# Designing a minibinder for ribosomal protein uS7

The target is small ribosomal subunit protein uS7 from Tremblaya princeps.

Target sequence: MARKCGAVKLRSCCDPLFEAPEVGRLVNLVMVSGKKTVAARIVYTALAMLSPDRRRSYELLMQALHNIKPSAEIRTRRMGGASYRVPAEICSKRRMSLALRWLKSAAMRRRERYAHVRLYNEILDALSRRGGAVRQRDEVHRLAHANRAFSHSRRG

Starting binder sequence: MDKAFKKNIDLFGEPEAQRIYGKQNPRLKRFVKRMRANPEKKVSQKEYDEFHRLMEDAVMKYYQ

Co-folded model of the target and the binder:
Amino acid sequence: MARKCGAVKLRSCCDPLFEAPEVGRLVNLVMVSGKKTVAARIVYTALAMLSPDRRRSYELLMQALHNIKPSAEIRTRRMGGASYRVPAEICSKRRMSLALRWLKSAAMRRRERYAHVRLYNEILDALSRRGGAVRQRDEVHRLAHANRAFSHSRRG
Amino acid sequence: MDKAFKKNIDLFGEPEAQRIYGKQNPRLKRFVKRMRANPEKKVSQKEYDEFHRLMEDAVMKYYQ
């Protein structure tokens, strides 16, 4: 309920076609050089490939993002001129932002010919708890777990 | 090709999908009908590419 990550995630409103802020944010992340129409085409086509029903495709996207969302991350903290990598909890807004970023980044690394196919296949992989975005989340969790002792080792 | 492609062909053959996207792109409607008529057919790369082009066009016409 309370937001610690800053302003309300919703700008003017939801994405005009899906009426959802997550879709609008994904379009913005995919956008290159201000070409929002090209980015929208990529995102909307990938979502249509998930399901012809707009509501169902949104639900599938949200499930995929849920599978990507991290519960913890590593942050660099500076103490006495030294930098330390410590686990940090993540508010719900930032968790979604990371998931969207990782989805887009993982999709961009794929080799399929069409951008919408790359995004679509990454979403499918995330739904099956596979793919580059899920692996990114798993790596961050692994690092956060490995560094748990440092969060308590302020004396060292 | 892959299971996701065949699943999408089946989904786009459903009456709701035909109402939503078939009207926007008659070529997509015919393509889906052709693919569903031979469900065991191996899909060529050309057919895979054609489906994605037709679907993109239908989606953009429907959503603007």

Every structure and binding effect described here is inferred by computation, and none is measured.

## 1. Q18S/M55I

What happens when Q18S in the binder's second helix joins M55I in its fourth? Predicted affinity rises, and the candidate becomes the parent, the design that receives further mutations.

Position 18 has no lasting target contact before or after. M55 lies against target T45 and M49, whereas isoleucine only grazes T45. Meanwhile, binder F12 reaches target M49 and binder Y21 reaches target A48. The shorter side chain may let these aromatic rings settle closer, but neither mutation can be credited alone.

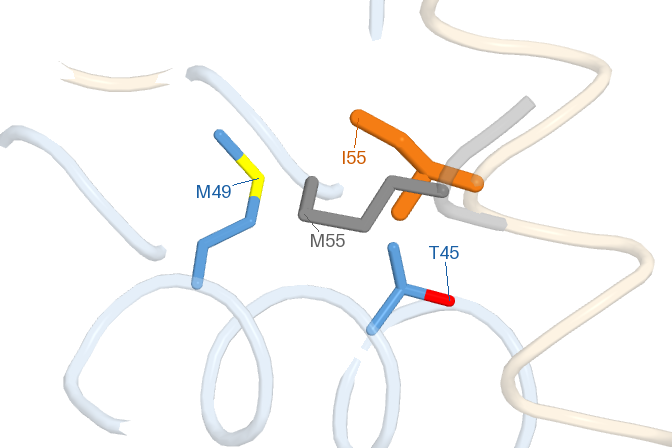
M55I beside target T45 and M49, with the old side chain gray, the new one orange and target residues blue. These views use one predicted model apiece and draw its polar contacts as dashes; the text counts only contacts that most of the models share.

## 2. Y48K

How does Y48K in the fourth helix fare? By the score it is far superior, and it carries forward.

Tyrosine rests on target Y114, which lysine hardly reaches. Binder Q45 now hydrogen-bonds to Y114 and meets target R113, and binder I20 gains contact with target P52. Binder N8 loses its hydrogen bond to target Y120, and binder H52 leaves target V117. Removing the ring may allow a better seating on the R113–Y114 loop.

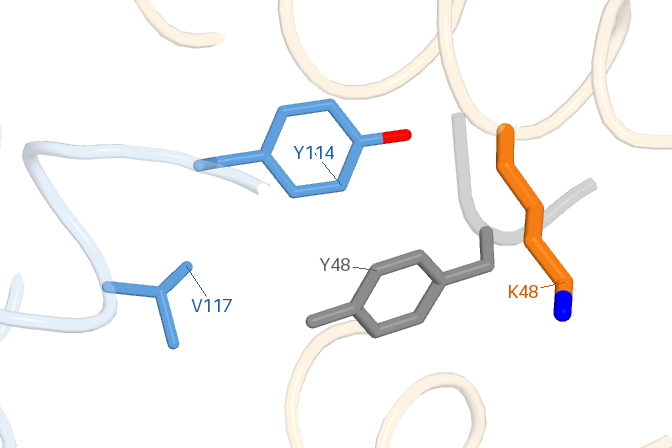
Y48K with target Y114 and V117.

## 3. Y21Q

Can glutamine serve in the second helix, as Y21Q? Predicted affinity falls sharply, and the parent stays.

Tyrosine covers target A48 and P52, while glutamine finds no stable partner. These small nonpolar residues probably suit a broad ring better than a flexible amide.

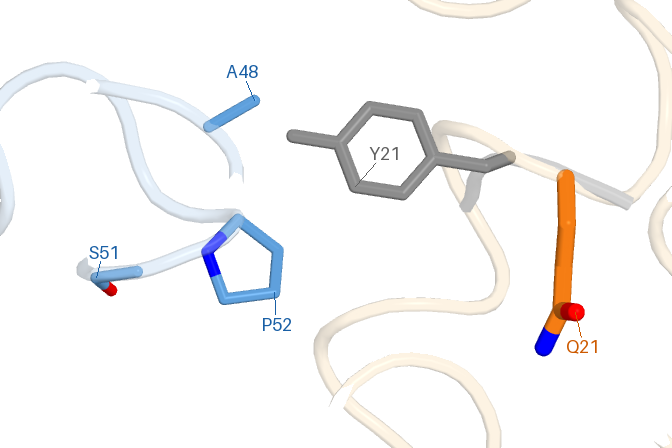
Y21Q with target A48, S51 and P52.

## 4. L11A

What does L11A do in the first helix? The candidate is far inferior by the score and is dropped.

Leucine leans on target Y120, but alanine only brushes target M49. Hydrogen bonds from binder Q45 to target Y114 and from binder E56 to target H116 also disappear. Leucine's bulk may help position the whole binder.

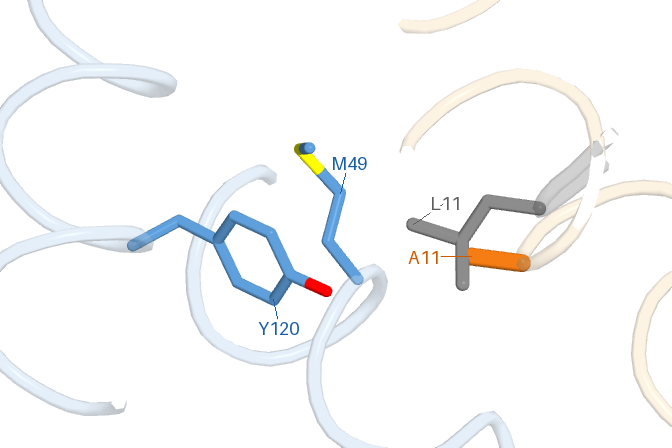
L11A with target M49 and Y120.

## 5. M60I

Are two hydrophobic residues interchangeable in M60I, on the fourth helix? Predicted affinity falls steeply, so methionine remains.

M60 spans target R41 and Y44, and isoleucine keeps only R41. Its shorter, branched chain apparently cannot reach the ring as flexible methionine does.

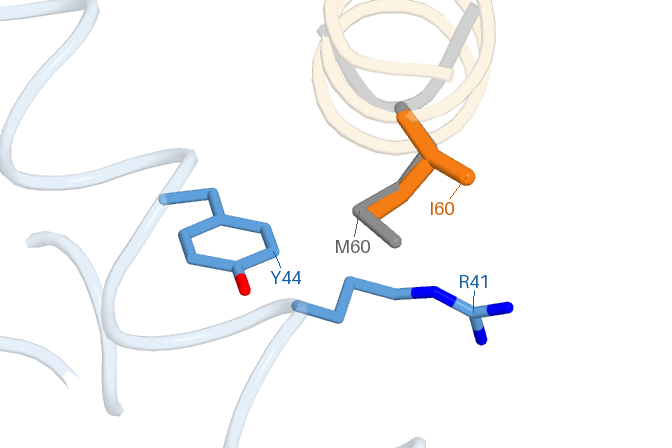
M60I with target R41 and Y44.

## 6. H52Y/Y63L

What follows from pairing H52Y with Y63L in the fourth helix? The pair is far inferior by the score and is discarded.

In the parent, H52 touches target Y114 and H116 and hydrogen-bonds to the latter, while Y63 nestles against target L17, Y44 and R54. The candidate has no reliably predicted placement. Either mutation could disturb a close fit, and their effects cannot be separated here.

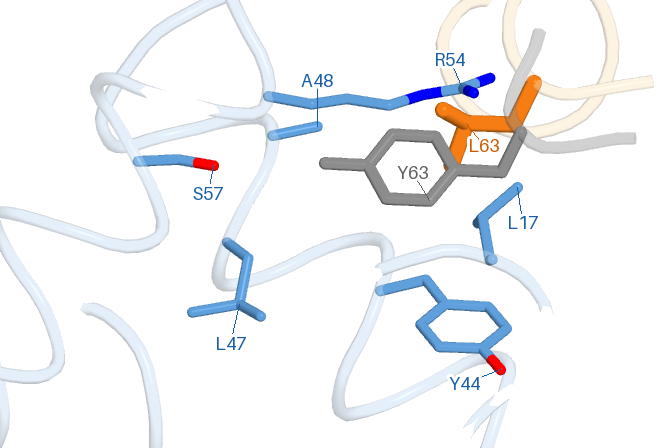
Y63L with target L17, Y44, R54 and nearby residues.

## 7. A17Q/D49N

How about two new amides, A17Q in the second helix and D49N in the fourth? A large fall in predicted affinity leaves the parent in place.

Binder A17 sits against target P52. Binder D49 forms a salt bridge with target R113 and a hydrogen bond with Y114. Glutamine might crowd the proline, and asparagine removes the bridging charge, but the candidate's position is too uncertain to confirm either explanation.

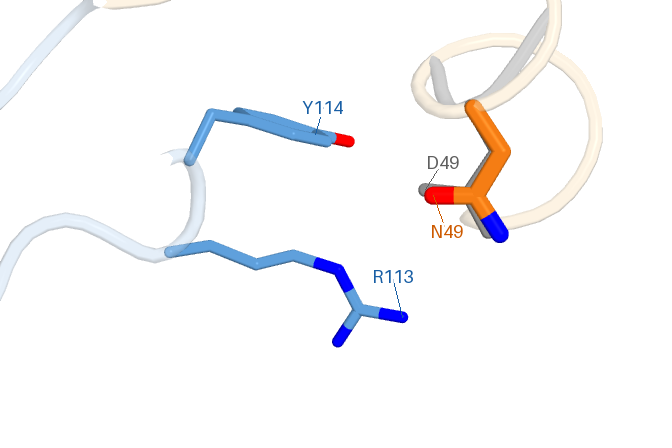
D49N laid onto the parent's pose, with target R113 and Y114.

## 8. K7R

Does K7R, which conserves a positive charge in the first helix, matter? It proves far inferior by the score, and lysine stays.

Lysine only skims target L124, whereas arginine hydrogen-bonds to target Y120. These contacts do not explain the result. An added hydrogen bond does not guarantee a better prediction.

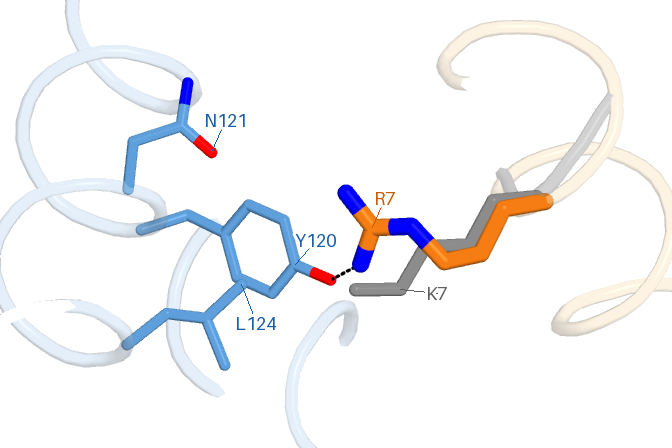
K7R with target Y120, N121 and L124, the old binder laid onto the new pose.

## 9. Y21D

What if the second helix carries an acid, through Y21D? Predicted affinity falls a long way, and the mutation is set aside.

Tyrosine's packing against target A48 and P52 gives way to an uncertain binding arrangement. As with glutamine, a smaller polar side chain seems poorly matched to this nonpolar patch.

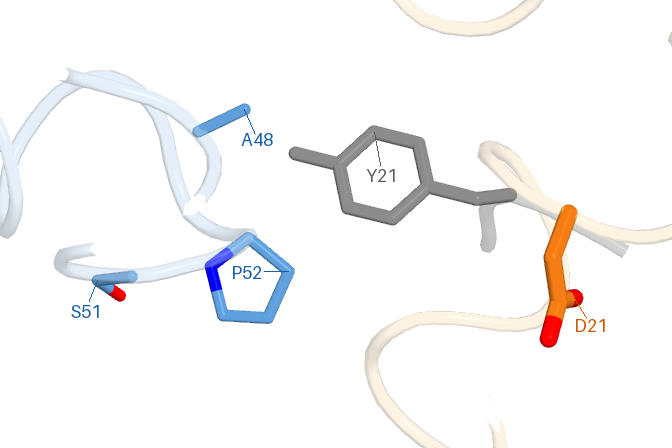
Y21D with target A48, S51 and P52.

## 10. L11D/D49P

How does the binder respond to L11D in the first helix and D49P in the fourth? The score rates it far inferior, so neither mutation is kept.

No dependable pose emerges. Aspartate puts a charge where leucine meets target Y120. Proline removes the acid that engages target R113 and Y114, and it may also distort the helix. Either change could be responsible.

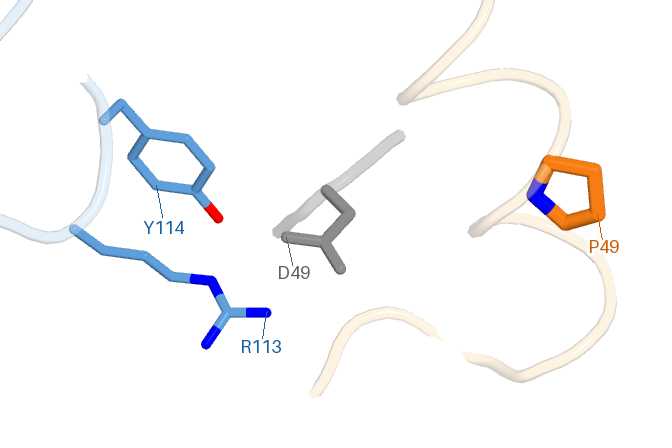
D49P laid onto the parent's pose, with target R113 and Y114.

## 11. L11I/E56D

What comes of two conservative mutations, L11I in the first helix and E56D in the fourth? Predicted affinity falls heavily, and the parent stands.

Isoleucine retains target Y120 and adds M49. Glutamate lies along target R41, T45 and H116 and hydrogen-bonds to H116, but aspartate, one carbon shorter, keeps only R41. Lost reach is a plausible cause, though the pair does not isolate it.

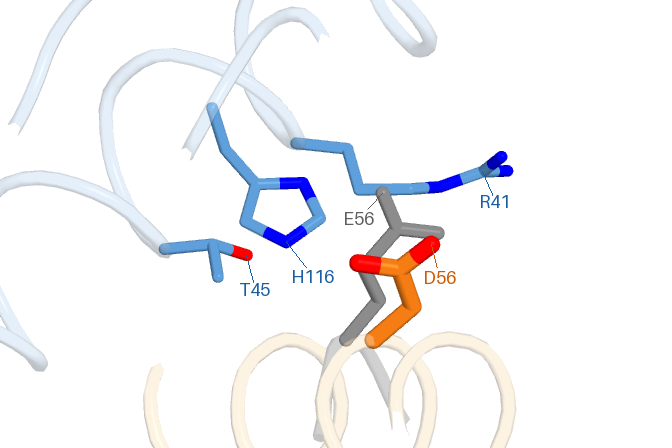
E56D with target R41, T45 and H116.

## 12. D49W

What does a large aromatic residue bring to the fourth helix in D49W? This candidate is far inferior by the score and goes no further.

Its placement on the target is unresolved. Tryptophan cannot reproduce aspartate's salt bridge to target R113, and its bulk may disrupt the hydrogen bond to Y114. All the replacements tried here lack the negative charge, which suggests that it matters.

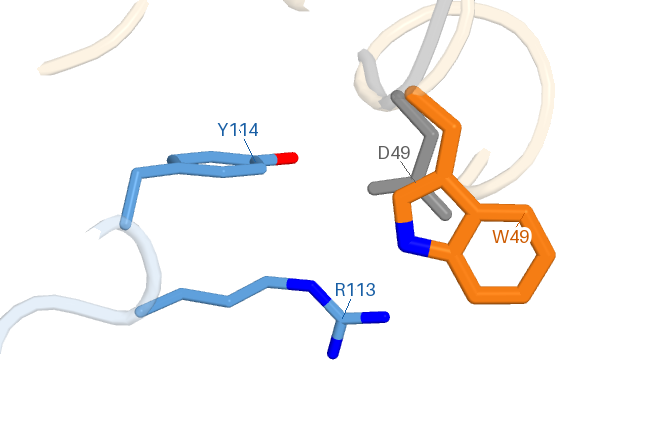
D49W laid onto the parent's pose, with target R113 and Y114.

## 13. E56Y

Can tyrosine take glutamate's place in the fourth helix, as E56Y? Predicted affinity falls markedly, so E56 remains.

The prediction settles on no trustworthy pose. Tyrosine can form hydrogen bonds, but a rigid, neutral ring probably fits less well than a flexible acid among target R41, T45 and H116.

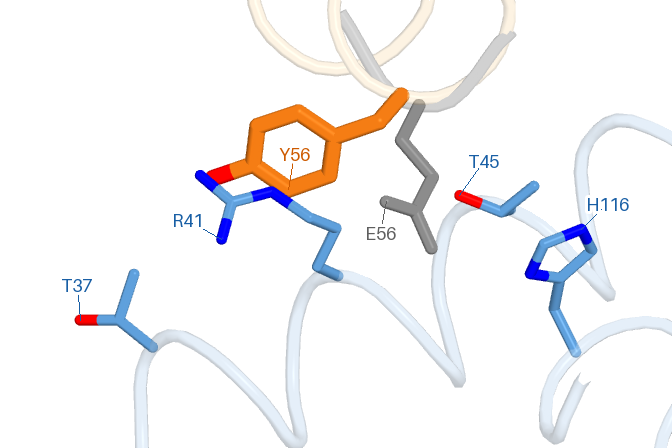
E56Y laid onto the parent's pose, with target T37, R41, T45 and H116.

## 14. E56R

And if E56R reverses the charge there? By the score the result is much inferior, and the parent is unchanged.

The binder adopts a different pose. Arginine abandons target R41, T45 and H116, hydrogen-bonds to the backbone of A48 and M49, and touches A48, S51 and P52. Repulsion from R41 may contribute. Taken together, the variants suggest that this position needs both glutamate's charge and its length.

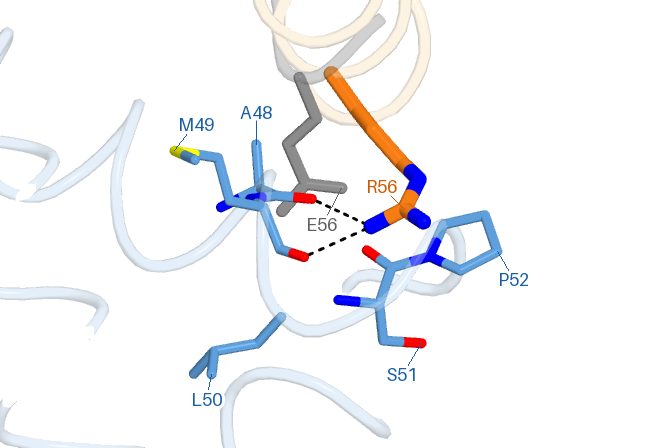
E56R with target A48 through P52, the old binder laid onto the new pose.

## 15. Y62L

What does Y62L change near the end of the fourth helix? Predicted affinity holds about level, and the parent is retained.

Y62 makes a backbone hydrogen bond with target R54, which leucine merely brushes. Binder V59 loses contact with target A48, and binder E16 approaches the like-charged target D53. These shifts appear to cost little, so the ring at 62 seems dispensable.

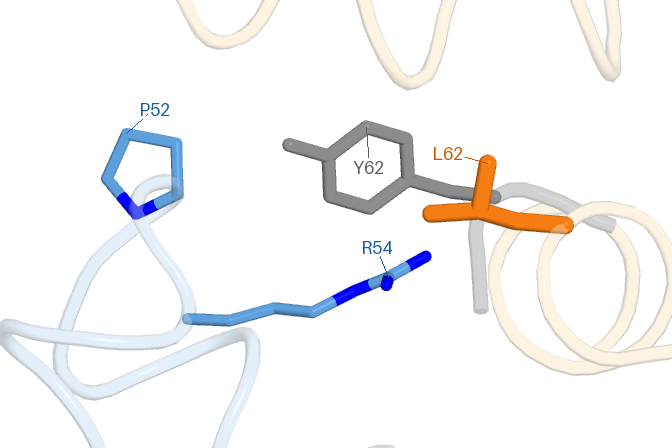
Y62L with target P52 and R54.

## 16. H52F

Can another ring stand in for histidine in the fourth helix, through H52F? The candidate is far inferior by the score and is not kept.

No convincing pose is found. Phenylalanine could in principle lie against target Y114 and H116, but it is larger and lacks the ring nitrogens for histidine's hydrogen bond to H116.

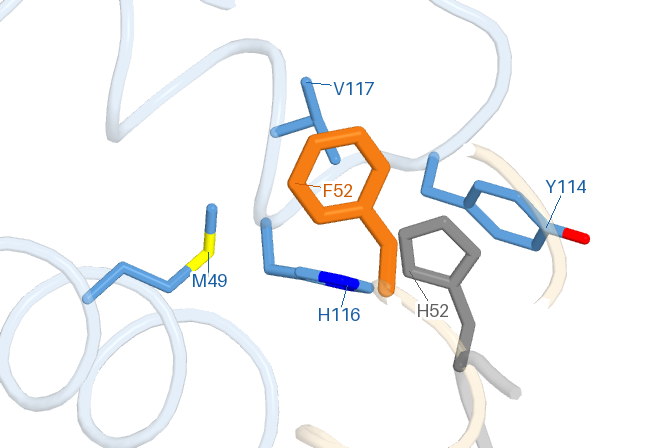
H52F with target M49, Y114, H116 and V117.

## 17. H52R

What about H52R, a long polar side chain at the same position? Predicted affinity falls substantially, and histidine stays.

Arginine can donate hydrogen bonds, yet the binder's placement is doubtful. With tyrosine and phenylalanine also faring poorly, the former in a pair, the space beside target Y114 and H116 seems to favor a compact polar ring.

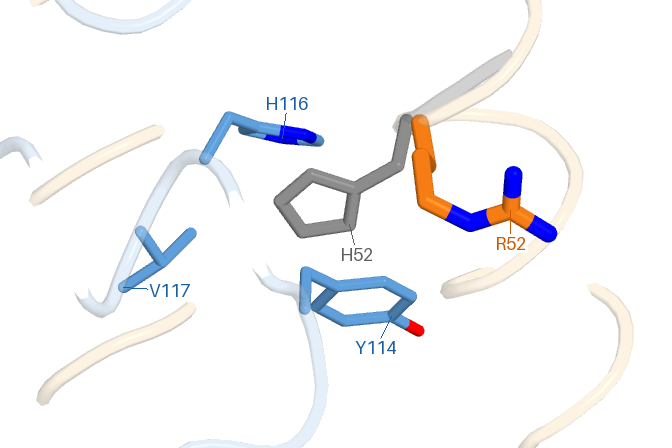
H52R laid onto the parent's pose, with target Y114, H116 and V117.

## 18. L11W

How does extra bulk from L11W affect the first helix? The score finds it greatly inferior, and leucine remains.

Leucine's contact with target Y120 gives way to an unreliable pose. Tryptophan may be too large where alanine seems too small, pointing to a medium-sized hydrophobic side chain.

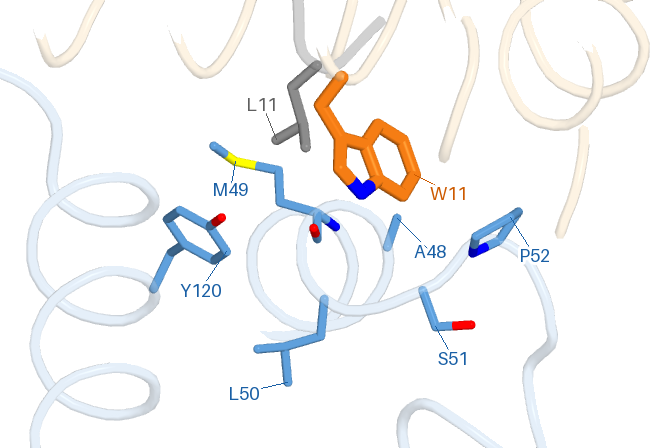
L11W with target A48 through P52 and Y120.

## 19. N8Y

What happens when N8Y places a ring in the first helix? Predicted affinity rises, and the mutation is kept.

Asparagine scarcely reaches target M49. Tyrosine fits against target M49, V117 and Y120 and hydrogen-bonds to N121, apparently filling a nonpolar space while satisfying its hydroxyl. Binder K7 also gains contact with target Y120, and binder E56 trades packing against target R41 for a salt bridge.

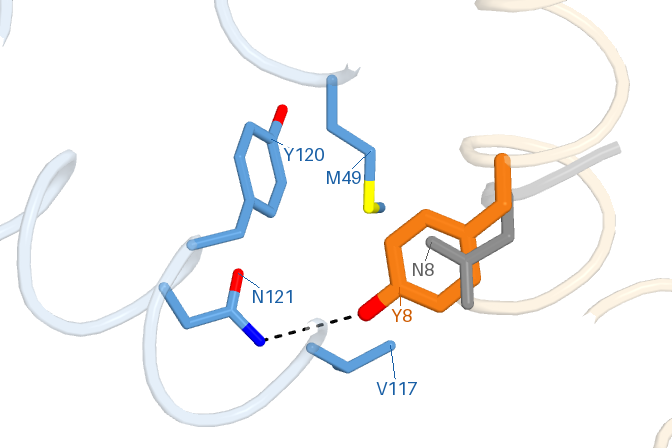
N8Y with target M49, V117, Y120 and N121.

## The resulting design

The best design carries N8Y/Q18S/Y48K/M55I. It is far superior to the start by the score, and its interface is predicted with confidence.

Final binder sequence: MDKAFKKYIDLFGEPEASRIYGKQNPRLKRFVKRMRANPEKKVSQKEKDEFHRLIEDAVMKYYQ

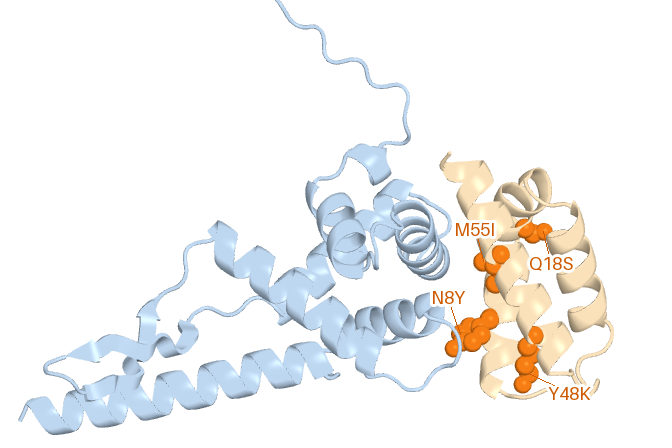
The final complex, with the target pale blue, the binder pale orange and side chains that differ from the start as orange spheres.

## What does this target want from a binder?

The predictions favor nonpolar cover for target M49 and Y120, supplied by a tyrosine at binder position 8 that also bonds to target N121, a leucine at 11, and F12 against M49. They favor the ring of binder Y21 over target A48 and P52. Near target Y44, they prefer a long, flexible methionine at binder position 60, with V59 and Y63 packing alongside.

The favored polar contacts depend on charge and shape: binder D49 with target R113 and Y114, the compact binder H52 with target H116, and the longer acid E56 reaching both target R41 and H116. Lysine is preferred to tyrosine at binder position 48, while position 62 tolerates leucine. S18 and I55 are supported only as a pair.

The predictions argue against removing either acid at binder positions 49 and 56, enlarging H52, making L11 much smaller or larger, or putting a small polar residue at 21. Even the conservative K7R and M60I are disfavored, so chemical similarity alone is a poor guide to predicted affinity here.